User: The target is a SPOR domain-containing protein from Microcystis, with this sequence: MKKTILILWFLLGIPVIARAEQWGVVFGGDRDINEAQYEINRAKKNRPPYSSAVLFYRSGWYRSVILFQGKKEAQAALTNIHNQLRQGSYVVNVDDWCPNWQSNRVTSNKISFYRCL

The starting design is an 80-residue minibinder: DEREQQVLEEAEQSYEEVQRLLRQQGLEQQAQRLQQEGQQIMRNFQNSPPGRPRIGRLSHFAFRLDELAEQLRERMRQQQ

This is the structural model for those sequences.
């Protein structure tokens, strides 16, 4: 029954948007928000640019993270991120790593970050 | 500069804590690999010009060490 309902929606041209968990690659960690923002700017100036680079504040660190559509995309990008931005970068499930992060956006002195609770 | 010295001190403290936790848990091969990585990081730092690029690499290492220490403490708690 559940599979039949999903197939019917697909055939009608209604997009089935499964809520995918947000994945990312952590490529920086700084105590100083300005240094963390520098890392974001560096990622966005890369060629090709990592335009989804954003900050998270978690466990006393401002974390520089590039967001990806899914786990496979984050994993596939990891070698390039290691070579282009930072050795030691790693993949996270952002929804597990920073629960409810989308509701916790903060702006301080023109720098935006997601606060992890 | 003061920020560079602070990052160096934090990295050293975190490195020694991770090494202590690794040895305490019998993870000698991991401690040896971390020692090699730490030596490489410090060589690169010493051979790099002062400024944000070398501070950023060291800060990231300190950040990773802090995360690893927490993982090792959690591992030890779960074994109890």
């Amino acid at each position: 029954m559940k599979k039949t309902i999903l197939i019917l929606w697909f055939l009608l041209g209604i997009p089935v948007i499964a809520r995918a968990e947000q994945w990312g690659v952590v490529f920086g960690g700084d105590r100083d928000i300005n240094e963390a923002q520098y890392e974001i700017n560096r990622a966005k100036k890369n060629r090709p640019p990592y335009s989804s680079a954003v900050l998270f504040y978690r466990s006393g660190w401002y974390r520089s993270v590039i967001l990806f559509q899914g786990k496979k995309e984050a994993q596939a990008a990891l070698t390039n991120i290691h070579n282009q931005l930072r050795q030691g970068s790693y993949v996270v499930n952002v929804d597990d790593w920073c629960p409810n992060w989308q509701s916790n956006r903060v702006t301080s002195n023109k720098i935006s970050f997601y606060r992890c609770l | 500069d003061e920020r560079e010295q602070q990052v160096l001190e934090e990295a050293e403290q975190s490195y020694e804590e991770v090494q202590r936790l690794l040895r305490q848990q019998g993870l000698e091969q991991q401690a040896q690999r971390l020692q090699q990585e730490g030596q490489q990081i410090m060589r690169n730092f010493q051979n790099s010009p002062p400024g944000r690029p070398r501070i950023g690499r060291l800060s990231h290492f300190a950040f990773r060490l802090d995360e690893l220490a927490e993982q090792l403490r959690e591992r030890m708690r779960q074994q109890q």

How does it sit on the target?

Reply: This helical binder has no reliable predicted placement, so its contacts are unknown. Every structure and every effect on binding here comes from computation, not experiment. Each step edits the current lead, initially the starting design.

User: Arg3Pro replaces an arginine in the binder's first helix with no known partner. Is the variant predicted to bind worse than the current lead?

Reply: Yes, worse, and its placement stays uncertain. Proline removes a positive charge and restricts the backbone, either of which might matter.

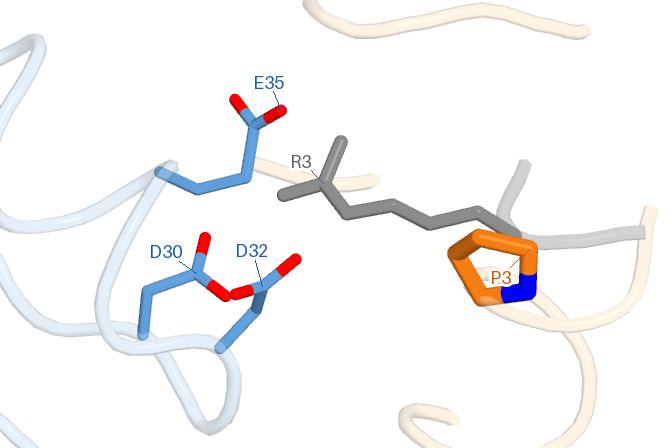
Arg3Pro with target Asp30, Asp32 and Glu35, showing the old side chain in gray, the new one in orange and target residues in blue. Each close-up shows one of several predicted models, with close polar atoms joined by dashes; the text counts only contacts that most of the models share.

User: Binder Glu67, in the third helix, has no established contacts either. Say whether Glu67Tyr raises predicted binding.

Reply: It doesn't; it lowers it. An acid becomes a neutral aromatic ring, but no dependable pose shows whether charge or shape is responsible.

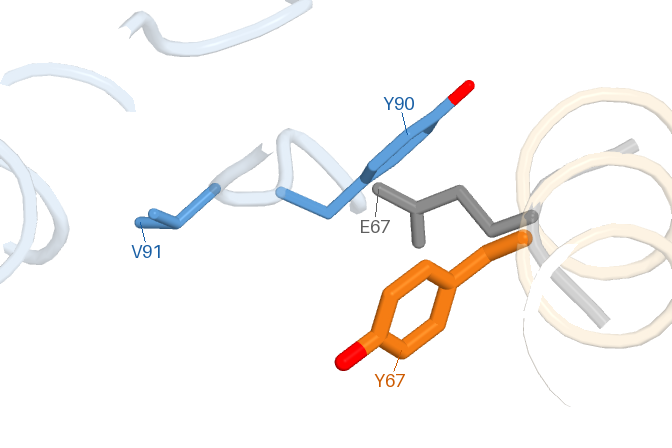
Glu67Tyr with target Tyr90 and Val91, the old binder laid onto the new pose.

User: Back at binder Arg3, is modelled binding preserved, improved, or reduced following Arg3Val?

Reply: Reduced, with the pose unresolved. Valine and proline both remove a long, positive side chain, which suggests that arginine itself is useful.

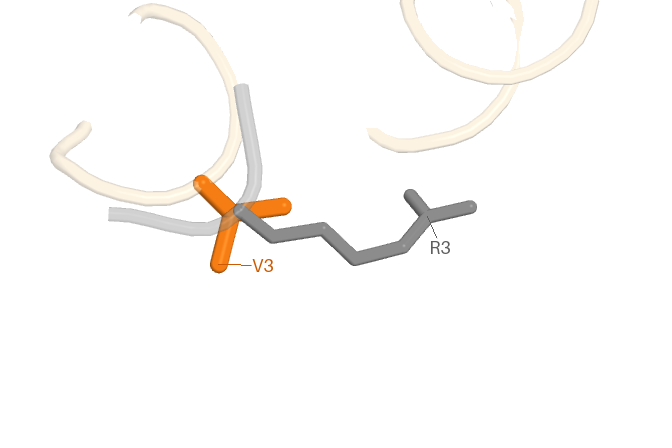
Arg3Val, the old binder overlaid on the new pose, with no target residue near enough to draw.

User: Tell me whether Glu67Met affects how the binder is expected to bind.

Reply: It seems to: predicted binding weakens. No contacts can be assigned, but a flexible, uncharged chain apparently cannot stand in for glutamate.

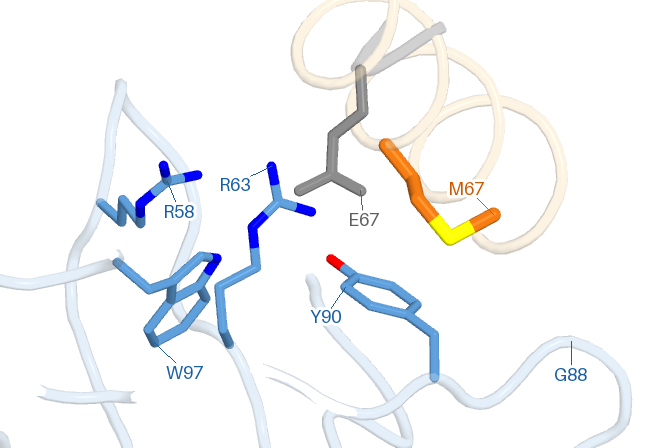
Glu67Met with target Arg58, Arg63, Tyr90 and Trp97.

User: Phe63Trp enlarges a third-helix ring whose partners are undetermined. Is it predicted to bind worse than the current lead?

Reply: Yes, worse. The larger ring may be harder to accommodate, though the placement is too uncertain to show a clash.

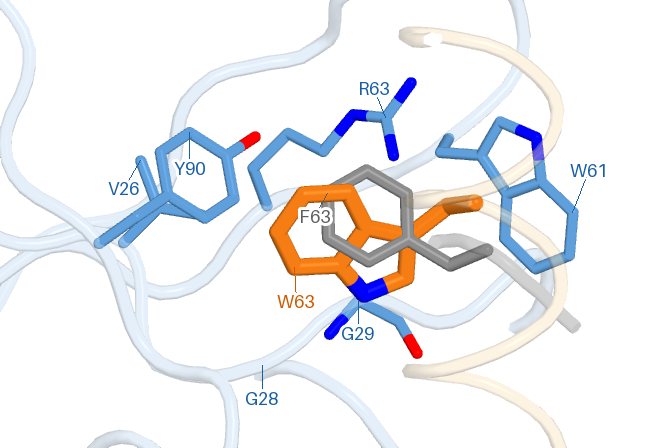
Phe63Trp with target Val26, Trp61, Arg63 and Tyr90.

User: Next door, binder Ala62 also lacks known contacts. Say whether Ala62Met raises computed binding.

Reply: It doesn't; it lowers it, and the binder remains unsettled. Methionine may need more room than this position offers.

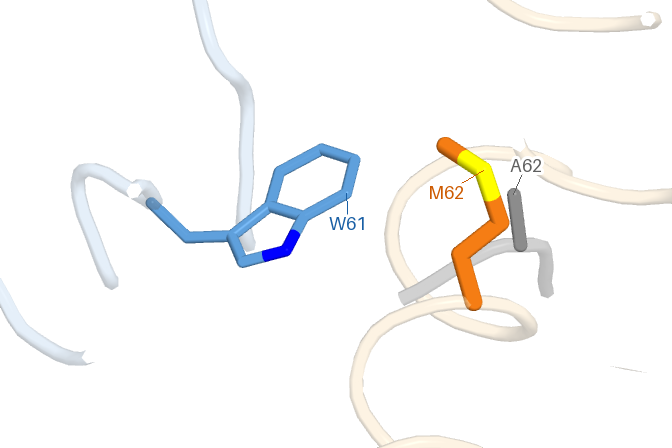
Ala62Met with target Trp61.

User: Is predicted binding preserved, improved, or reduced following Ala62Tyr?

Reply: Reduced, again without trustworthy contacts. A rigid ring and a flexible chain both lose to alanine, pointing toward size as the problem.

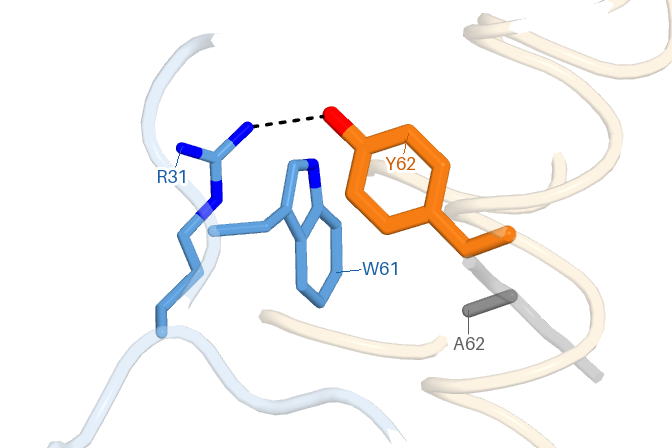
Ala62Tyr with target Arg31 and Trp61.

User: Tell me whether Glu67Ile, trading the acid for a branched hydrocarbon, affects binding.

Reply: It seems to: modelled binding weakens. The pose stays unclear, but loss of negative charge is a plausible cause shared with tyrosine and methionine.

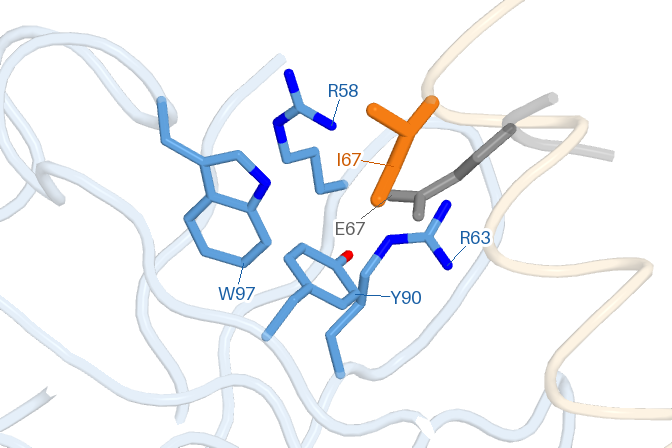
Glu67Ile with target Arg58, Arg63, Tyr90 and Trp97.

User: Glu67Ala trims that side chain to a methyl group. Is it expected to bind worse than the current lead?

Reply: Yes, worse, with no firm placement. Alanine is small and suits helices, so excess bulk seems unlikely to explain all the losses here.

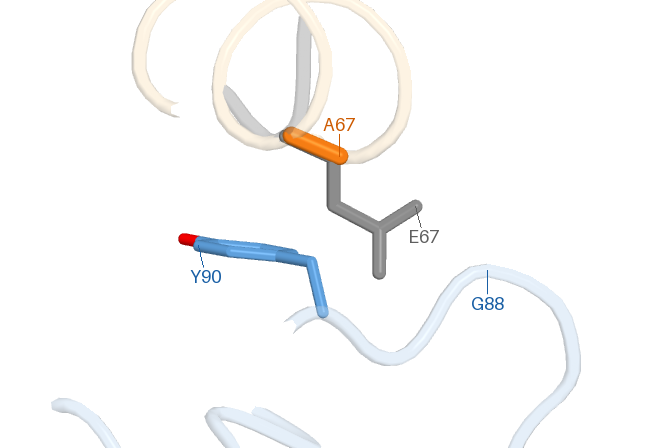
Glu67Ala with target Gly88 and Tyr90, the old binder laid onto the new pose.

User: Say whether Glu67Phe raises predicted binding.

Reply: It doesn't; it lowers it, and the contacts remain undefined. Every replacement tried removes the carboxylate, which is probably what this position needs.

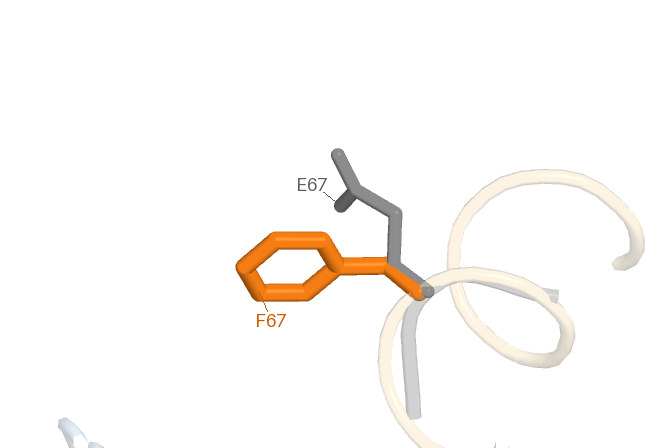
Glu67Phe, the old binder overlaid on the new pose, with no target residue within drawing range.

User: Returning to binder Ala62, is computed binding preserved, improved, or reduced following Ala62Leu?

Reply: Reduced, with the orientation still in doubt. Leucine favors helices but, like methionine and tyrosine, is larger than alanine, so space may be tight.

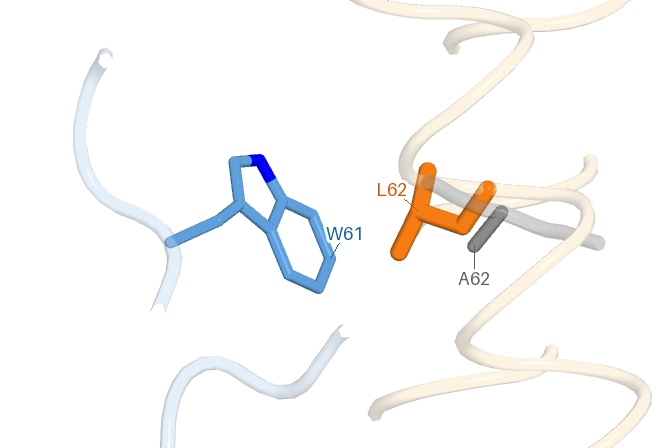
Ala62Leu with target Trp61.

User: Binder Glu10, in the first helix, has no assigned partner. Tell me whether Glu10Arg affects binding.

Reply: It seems to: predicted binding weakens. Reversing the charge could turn an attraction into repulsion, though no reliable pose confirms that. The starting design remains the current lead.

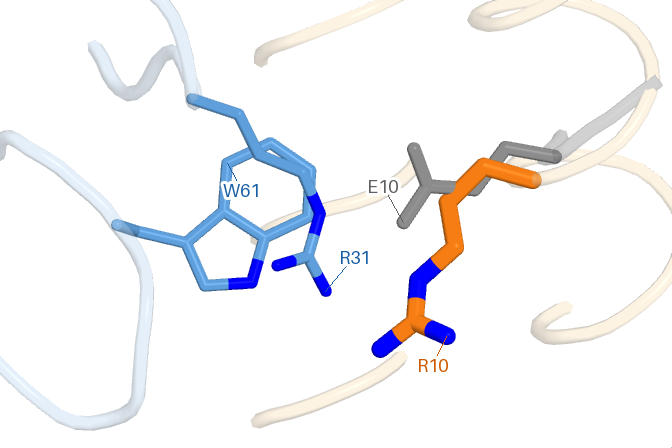
Glu10Arg with target Arg31 and Trp61.

User: Binder Gly56 sits early in the third helix, its contacts unknown. Is the Gly56Ala variant predicted to bind worse than the current lead?

Reply: No, it's better, and it becomes the current lead. The binder now has a credible pose, in which Ala56 only grazes target Glu39 and Arg86. Such light contact hardly explains the gain. More likely, replacing flexible glycine steadies the helix that faces the target.

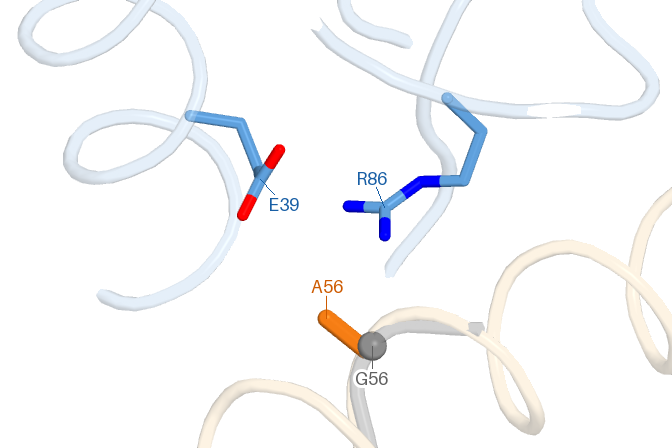
Gly56Ala with target Glu39 and Arg86, the old binder laid onto the new pose.

User: In this lead, binder Arg57, in the third helix, rests against target Arg86. Say whether Arg57Pro raises binding.

Reply: It doesn't; predicted binding is about flat. Proline also rests against target Arg86, suggesting that this contact needs no particular charge. The edit is not kept.

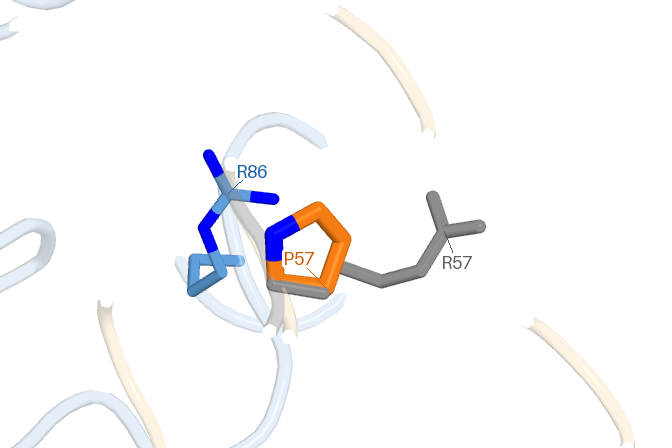
Arg57Pro with target Arg86.

User: Binder Arg43, in the second helix, makes no consistent contact with the target. Is modelled binding preserved, improved, or reduced following Arg43Tyr?

Reply: Reduced, and the pose becomes uncertain again, so arginine stays. Interface contacts don't explain this; an effect on the binder's own fold is possible.

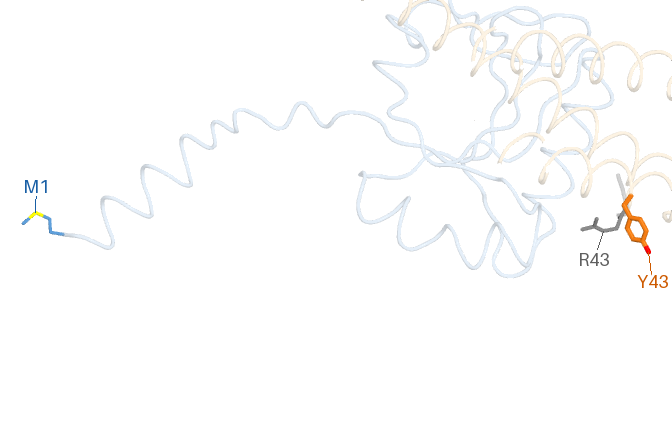
Arg43Tyr with target Met1.

User: Binder Phe63 now lies against target Val26, Gly28, Gly29, Trp61, Arg63 and Tyr90. Tell me whether Phe63Ser affects binding.

Reply: It seems to: predicted binding improves greatly, making Gly56Ala+Phe63Ser the current lead. Serine keeps contact with target Gly29 and Trp61, and its backbone hydrogen-bonds to target Arg63. Elsewhere, binder Glu10 gains contact with target Arg31, and binder His60 with target Val26.

Despite its broad contact, the ring may have been keeping other binder residues from seating against the target's strands. That would also fit the earlier loss with the bulkier tryptophan.

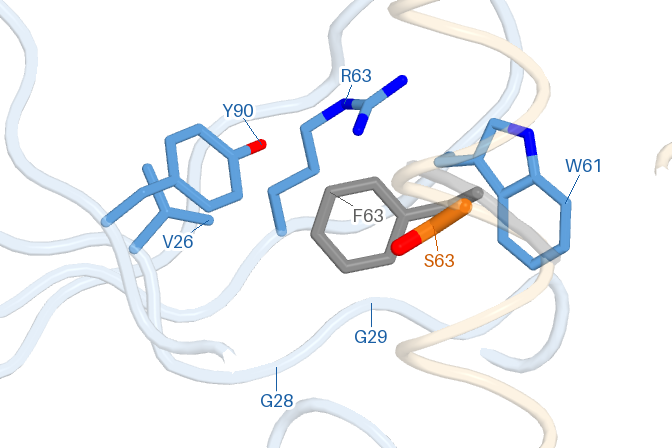
Phe63Ser with target Val26, Gly28, Gly29, Trp61, Arg63 and Tyr90.

User: Binder His60, in the third helix, touches target Val26, Phe27, Gly28 and Arg86, and hydrogen-bonds to the target backbone at Gly28 and Gly88. Is the His60Glu variant predicted to bind worse than the current lead?

Reply: Yes, far worse, so histidine stays. Glutamate still touches target Gly28 and Arg86 and forms a backbone-to-backbone hydrogen bond with target Gly29, but it loses histidine's hydrogen bonds and its packing against target Val26 and Phe27. Binder Glu10 no longer nestles against target Arg31, and binder Arg57 comes close to the similarly charged target Arg86.

Histidine probably supplies both a fitting ring and a hydrogen-bond donor, and a charged glutamate side chain offers neither.

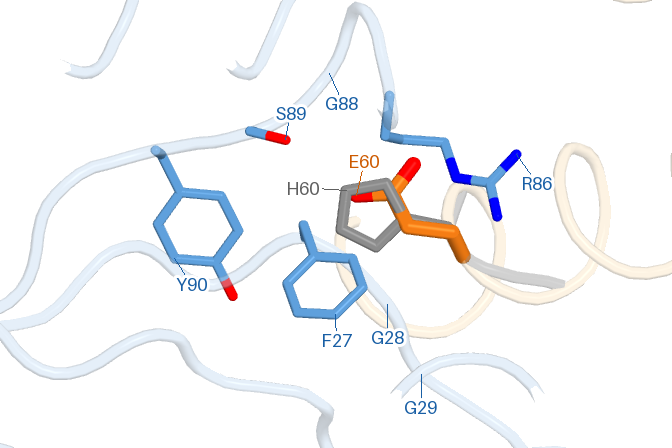
His60Glu with target Phe27, Gly28, Gly29, Arg86 and Gly88.

User: With Ser63 in the binder, its Arg57 still leans on target Arg86. Say whether Arg57Pro raises binding in this setting.

Reply: It doesn't; computed binding is about the same, and the current lead stands. Proline again keeps the contact, so this spot near the helix's beginning seems to tolerate either residue.

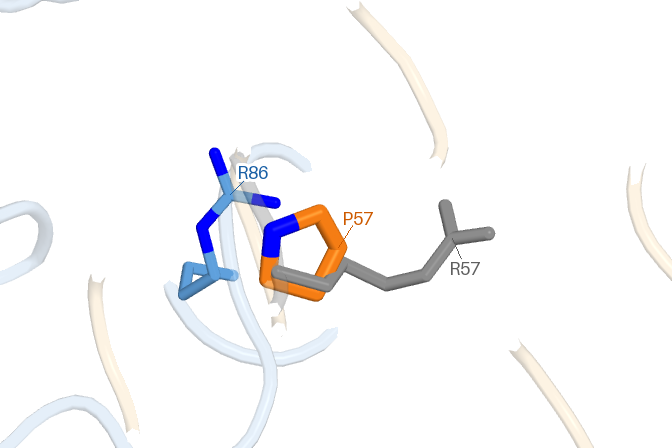
Arg57Pro with target Arg86.

User: Which design is best overall?

Reply: Gly56Ala+Phe63Ser, which has a confidently modelled interface and is predicted to bind far better than the start. Its sequence is: DEREQQVLEEAEQSYEEVQRLLRQQGLEQQAQRLQQEGQQIMRNFQNSPPGRPRIARLSHFASRLDELAEQLRERMRQQQ

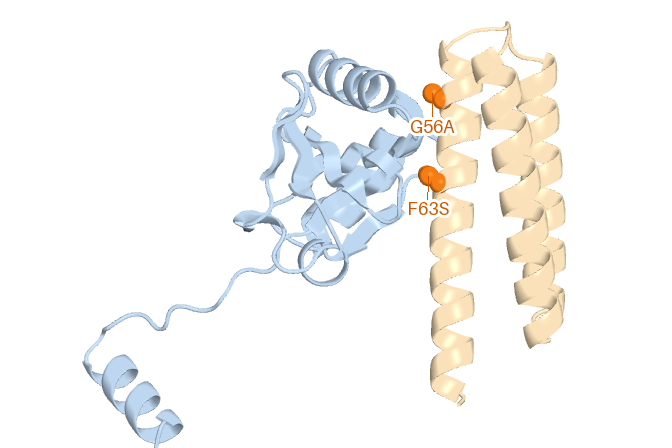
The whole final complex, with the target pale blue, the binder pale orange and the side chains changed by Gly56Ala+Phe63Ser as orange spheres.

User: What does this target want from a binder?

Reply: The predictions favor a third helix lying close against the target's strands. Binder His60 is central, packing along target Val26 to Gly28 and hydrogen-bonding to the target backbone. Binder Ser59 adds hydrogen bonds to target Asp30 and the backbone of Gly29, while binder Arg64 rests on target Gly88 and Tyr90.

Around that center, they favor complementary charges. In the final model, binder Glu67 forms salt bridges with target Arg58 and Arg63 and hydrogen bonds with target Tyr90 and Trp97. Binder Glu10 and Asp66 both pair with target Arg31 and touch target Trp61. Binder Arg3 and Arg52 pair with target Asp30 and Glu35, respectively. These partners plausibly explain the losses at binder positions 3, 10 and 67, although those edits were made before any pose was reliable.

They also favor small side chains at particular binder positions: alanine over glycine at 56, and alanine at 62 and serine at 63, both against target Trp61. They argue against bulk at 62 or 63, glutamate at 60, removing or reversing the paired charges, and assuming that a residue without steady target contact, such as binder Arg43, is free to change.